Designing a minibinder against lysozyme

A lone tryptophan sits at one edge of our site on lysozyme, with a binder phenylalanine resting against it. Every structure and binding effect here is inferred by computation rather than observed.

Our target: MLAQMLKQDEGYKETVYWDTEGYPTIGIGHLILKKKTRDMGEINRELSSHVGRIVNDGKISGAEVLALFERDLAAIQRTMMAVPALASVYVELDAVRKTAIENMVFQMGAIGVSKFPGMLRALKAKDWNMAYKQALDSSWAKQTPNRANRVASVLKLGSYAPYEF

Our starting binder: RRRGFRLTLEEMVEFFRENADDLIEFFRDLDGDEAEELFRDFMSEGIFDDDESEEFAEFFRDLLDRAFFR

That tryptophan is lysozyme's W140, and its partner is F5, in the binder's opening loop. The binder's first two helices lie against target residues including R78, A82 and I111, and the following loop reaches target K34. We compare each variant with the parent, the best design so far, and every replacement is in the binder.

1. With the parent as the baseline, R2→E, E37→Y and F48→Y sharply lower predicted affinity. Position 2 leaves target E10, G29 and Q107 for T144. In the second helix, tyrosine 37 still touches target R78 but cannot keep the salt bridge. Either loss may matter, while position 48 has little contact to lose.

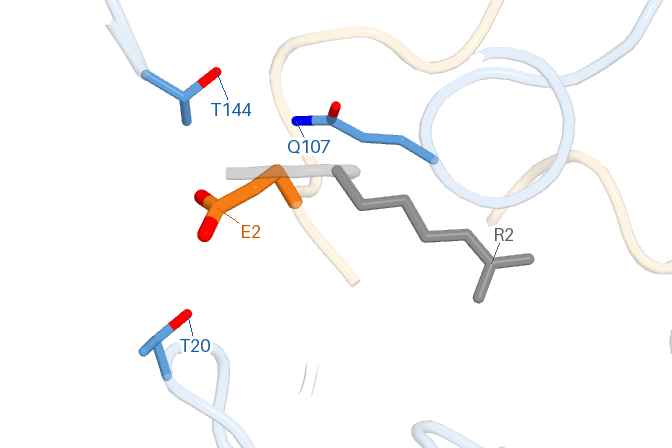
R2→E near target T20, Q107 and T144, with the old side chain gray, the new one orange and target residues blue. Throughout, dashed lines are the polar contacts of just the one model drawn; some don't hold up in repeat predictions, and the text doesn't count them.

2. Next come R3→F, F5→T and G46→E, and predicted affinity worsens. Small, polar threonine gives up F5's packing against target Q107, M108, W140, Q143 and T144. The new F3 reaches Q107 and M108, apparently without compensating.

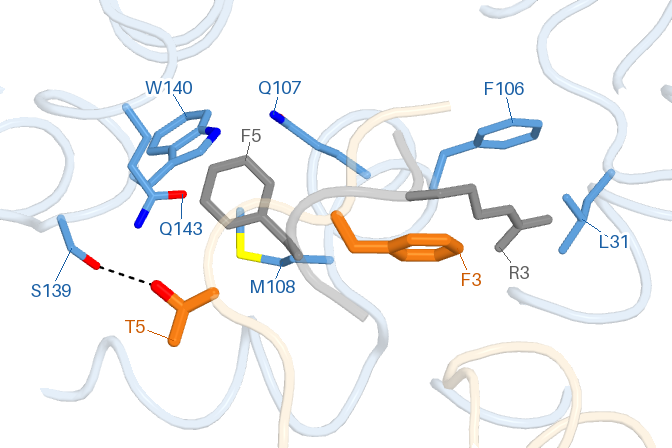
R3→F and F5→T with target L31, Q107, M108 and W140.

3. It seems that R2→H, E37→R, E45→I and F48→W are unfavorable to predicted binding. Position 37 now brings a positive charge to target R78, and isoleucine 45 cannot hydrogen-bond to target T79 or the A110 backbone. Both acids plausibly suit these surroundings better.

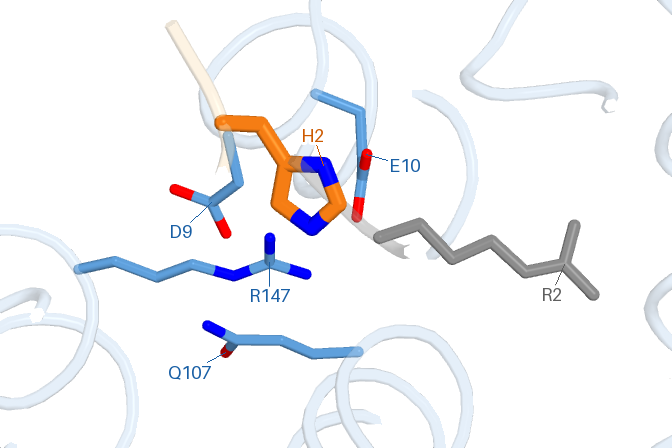
R2→H with target E10 and Q107.

4. Against the parent, R3→S, D41→Y and F42→S greatly lower predicted affinity. The variant has no reliable pose, so we reason from what it removes: D41's salt bridge to target R78, and F42's ring against target T79, A82, V83 and I111.

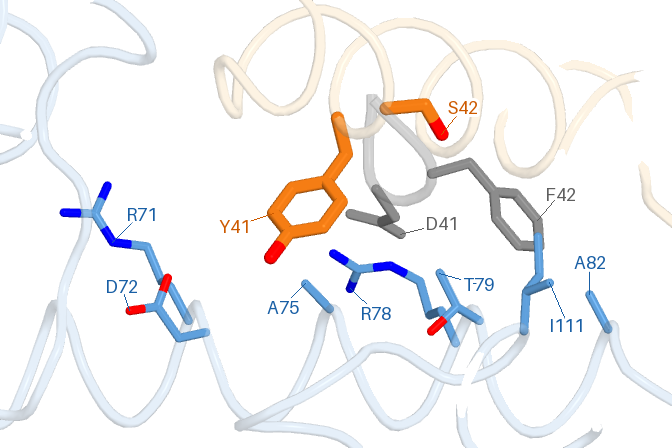
D41→Y and F42→S, laid onto the parent's pose, with target R78, A82 and I111.

5. Now take R3→S and F26→Y: predicted affinity improves. Where arginine leans on target L31, serine hydrogen-bonds to target D19 and fits against E21 and Y23. Either ring at 26 covers target M81 and A82, so the contacts point toward serine without isolating it. Both replacements carry forward.

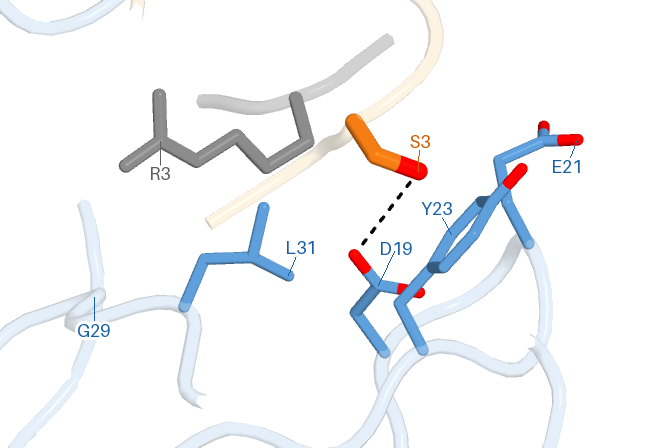
R3→S with target D19, E21, Y23 and L31.

6. Placed in this parent, R1→M, Y26→F, S44→G and I47→D appear favorable to modelled binding. Position 1 loses its backbone bond to target E10, and position 47 its packing on target Y23 and K34. Elsewhere, binder L38 reaches target R78, and binder E45 bonds to target I111's backbone. This mixed picture offers no clear cause, but all four carry forward.

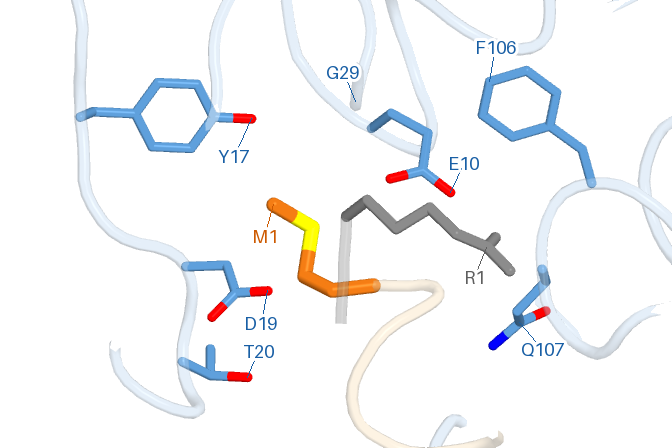
R1→M with target E10 and Q107.

7. Relative to the parent, F5→L, L7→I and F16→Y lower predicted affinity steeply, leaving no dependable pose. In the parent, F5 lies against target W140 and its neighbors, while L7 and F16 meet target I111. These replacements look conservative, so shape may matter as much as hydrophobicity.

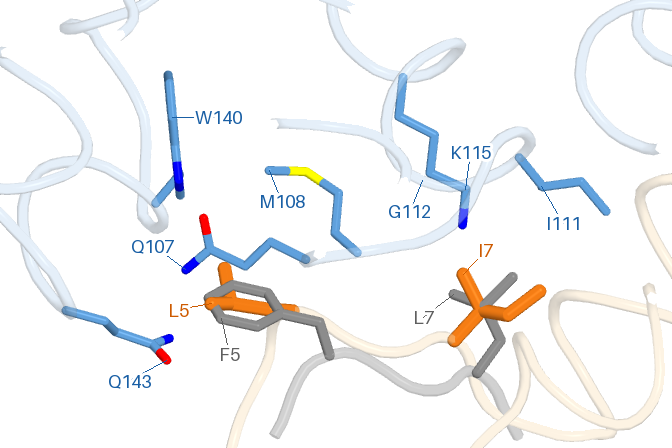
F5→L and L7→I with target M108, I111 and W140.

8. We turn to F15→D, F26→E, E37→S and F42→Y. Predicted affinity is far worse, and the pose is uncertain. Acids replace first-helix rings that cover target M81, A82, V83 and I111, and burying charge there is probably costly. Serine also removes a charged partner for target R78.

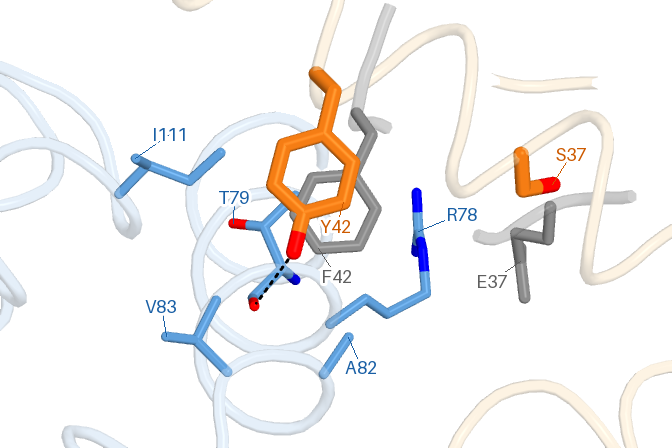
F42→Y and E37→S with target R78, V83 and I111.

9. It seems that R2→D and R6→L favor predicted binding. Aspartate 2 stays against target Q107 and adds a hydrogen bond between their backbones, while position 6 still touches target K34. Binder M1 now pairs its backbone with target G29 and F106 and rests on L31, suggesting a better-seated loop. Both replacements join the parent.

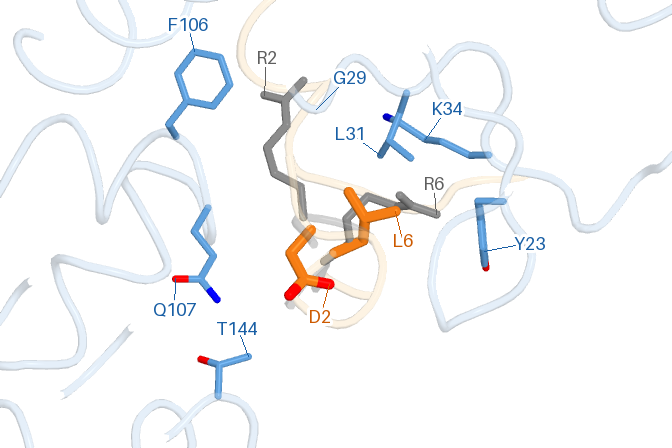
R2→D and R6→L with target G29, K34, F106 and Q107.

10. From that baseline, M1→N, S3→M, L23→V and F42→L sharply reduce computed affinity. Asparagine 1 keeps the backbone bonds but loses the packing on target L31 and M108, and position 3 loses its bond to target D19. Leucine 42 retains only target T79, letting go of A82, V83 and I111. Any of these could contribute.

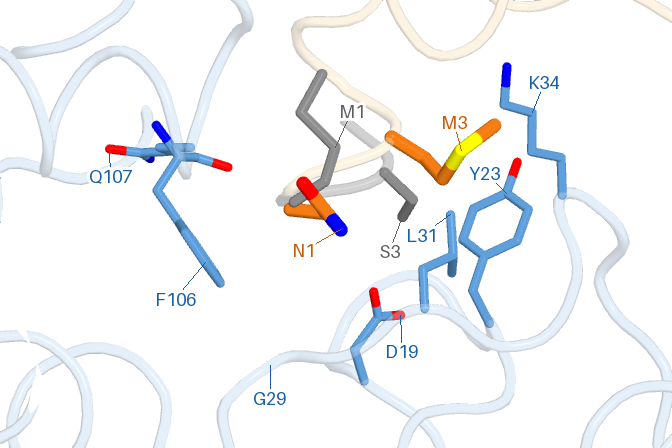
M1→N and S3→M with target D19, G29, L31 and F106.

11. Next are M1→L and G46→D, and predicted affinity worsens greatly, with no trustworthy pose. Branched leucine may fit target L31 and M108 less well than flexible methionine, or aspartate may disturb the loop whose backbone bonds to target K34.

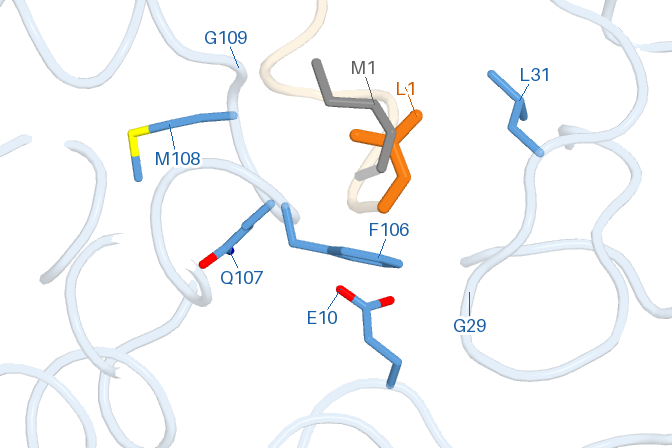
M1→L with target L31, F106 and M108.

12. In the parent, D22→E, L23→K, F42→L and D47→G look unfavorable to predicted binding. Leucine 42 again reaches only target T79, suggesting that it takes a ring to span this patch. Glycine 47 also drops the hydrogen bond that the parent's aspartate now makes to target Y23.

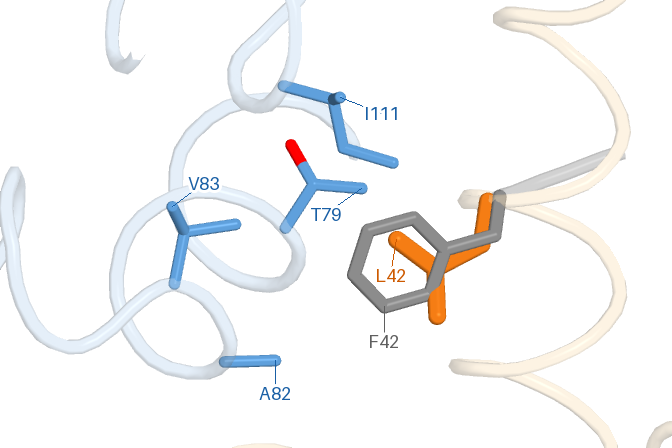
F42→L with target T79, A82, V83 and I111.

13. Compared with the parent, L7→M and L38→R greatly lower expected affinity. Methionine 7 keeps contact with target I111. Arginine 38 is the likelier cause, since it abandons target T79 and A82 and puts positive charge beside R78, where binder D41 also loses its packing.

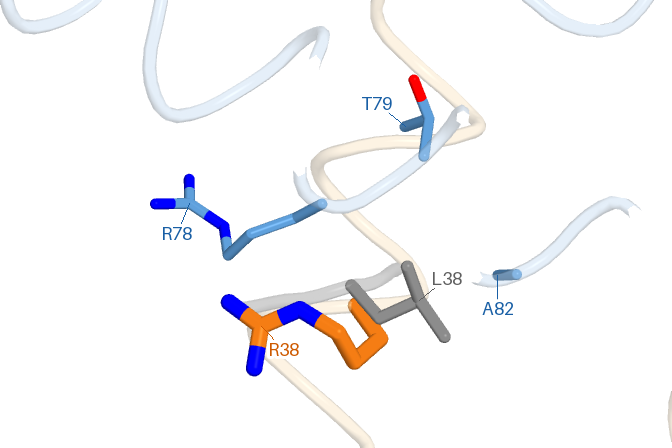
L38→R with target R78, T79 and A82.

14. Consider F5→M and D47→M: predicted affinity is much worse. No pose is reliable, but the variant lacks both the flat ring that meets target W140 and the acid that bonds to target Y23. We cannot separate their effects.

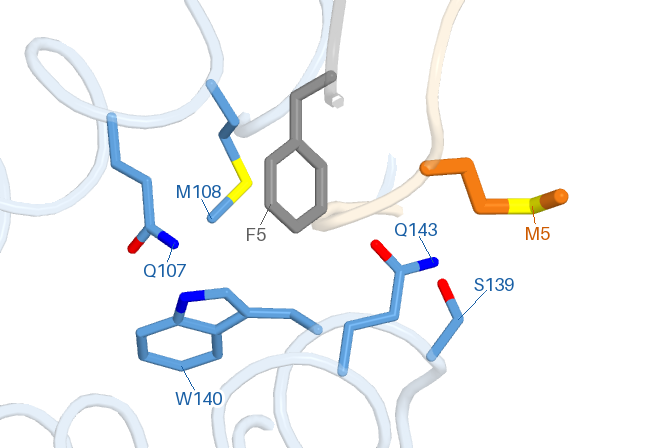
F5→M, laid onto the parent's pose, with target M108, W140 and Q143.

15. It seems that F26→Y and G46→A make little difference to predicted binding. Tyrosine covers target M81 and A82 as phenylalanine does, and alanine preserves the backbone bond to target K34. The parent stays.

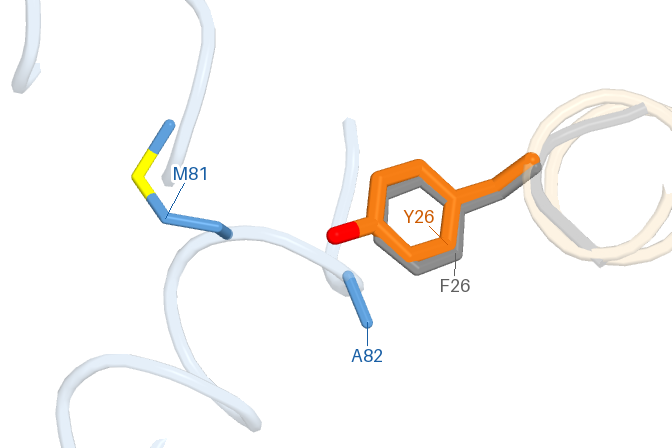
F26→Y with target M81 and A82.

16. With the parent as the baseline, S3→N, L7→E, L38→V and E45→L sharply lower predicted affinity. Position 3 loses its hydrogen bond to target D19, and position 45 its bonds to target T79, A110 and I111. The shorter valine 38 only grazes target R78. A new salt bridge from binder E7 to target K115 apparently cannot compensate.

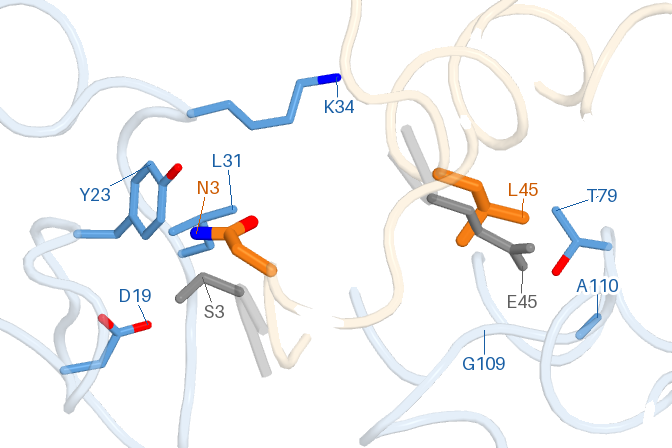
E45→L and S3→N with target D19, T79 and A110.

17. Now come G4→A, V13→L and F69→R, and predicted affinity improves. Alanine's methyl rests on target E21, which glycine scarcely reaches, although binder D2 now sits near the like charge of target D19. Positions 13 and 69 make no lasting target contact, but indirect effects remain possible. All three carry forward.

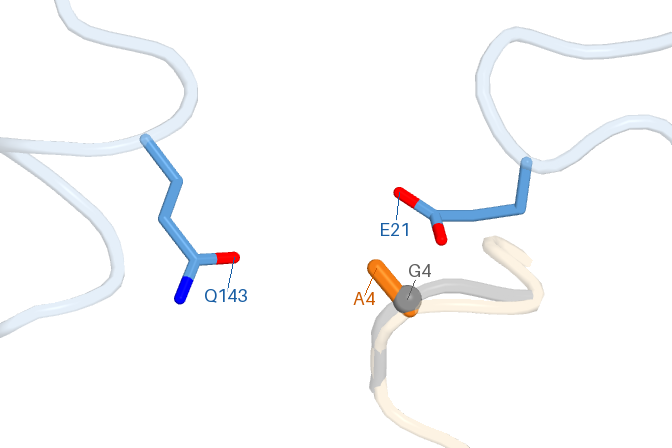
G4→A with target E21 and Q143.

18. Placed in this parent, F26→Y and R28→E seem inconsequential for modelled binding. The ring again lies on target M81 and A82, and position 28 has no steady target partner with either charge. Neither replacement is kept.

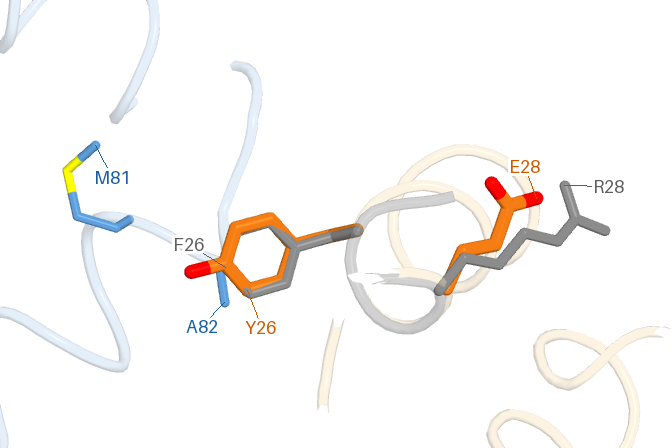
F26→Y and R28→E with target M81 and A82.

19. Against the parent, F26→I and D41→Y lower predicted affinity steeply. Isoleucine keeps target A82 but loses M81, and tyrosine forfeits the salt bridge to target R78. Binder E45 also loses its bond to target T79, so the disturbance may spread along the second helix.

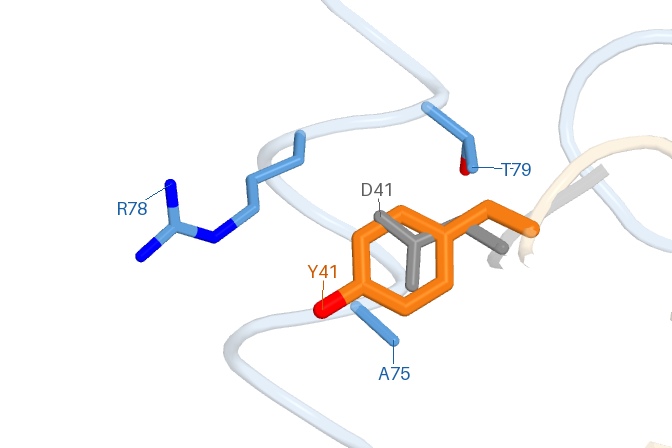
D41→Y with target A75, R78 and T79.

Our best design is variant 17, with a confidently modelled interface and far better predicted binding than the start. It carries R1→M, R2→D, R3→S, G4→A, R6→L, V13→L, S44→G, I47→D and F69→R.

Its sequence: MDSAFLLTLEEMLEFFRENADDLIEFFRDLDGDEAEELFRDFMGEGDFDDDESEEFAEFFRDLLDRAFRR

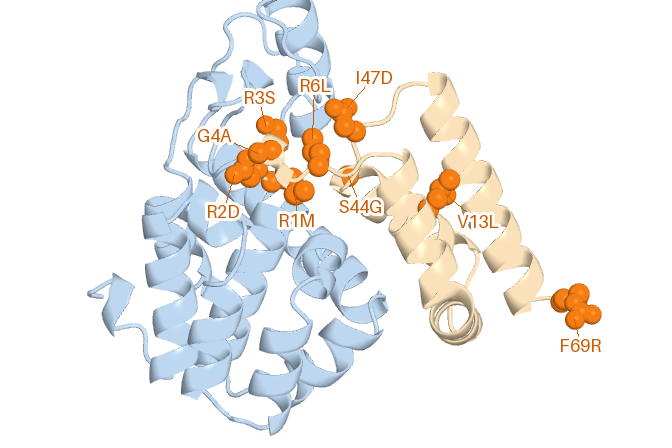
The final complex, with lysozyme pale blue, the binder pale orange and side chains that differ from the start as orange spheres.

So what does lysozyme want? Because replacements arrive in groups, each preference is an inference. In the binder's opening loop, the predictions favor a close fit over a run of arginines: M1 and D2 pairing with the target's backbone, a small hydrogen-bonding serine at 3 for target D19, and alanine at 4 against target E21. They favor phenylalanine at 5, beside our tryptophan.

Further along, they favor hydrophobic L7, M12 and F15 around target I111, either phenylalanine or tyrosine at 26, leucine at 38, and phenylalanine at 42. Acids at 37 and 41 complement target R78, glutamate at 45 bonds to target T79 and the backbone of A110 and I111, and aspartate at 47 reaches target Y23.

The predictions argue against giving up the rings at 5 and 42, putting charge on the hydrophobic patch, stripping away the acids' polar contacts, or bringing a positive side chain up to lysozyme's R78.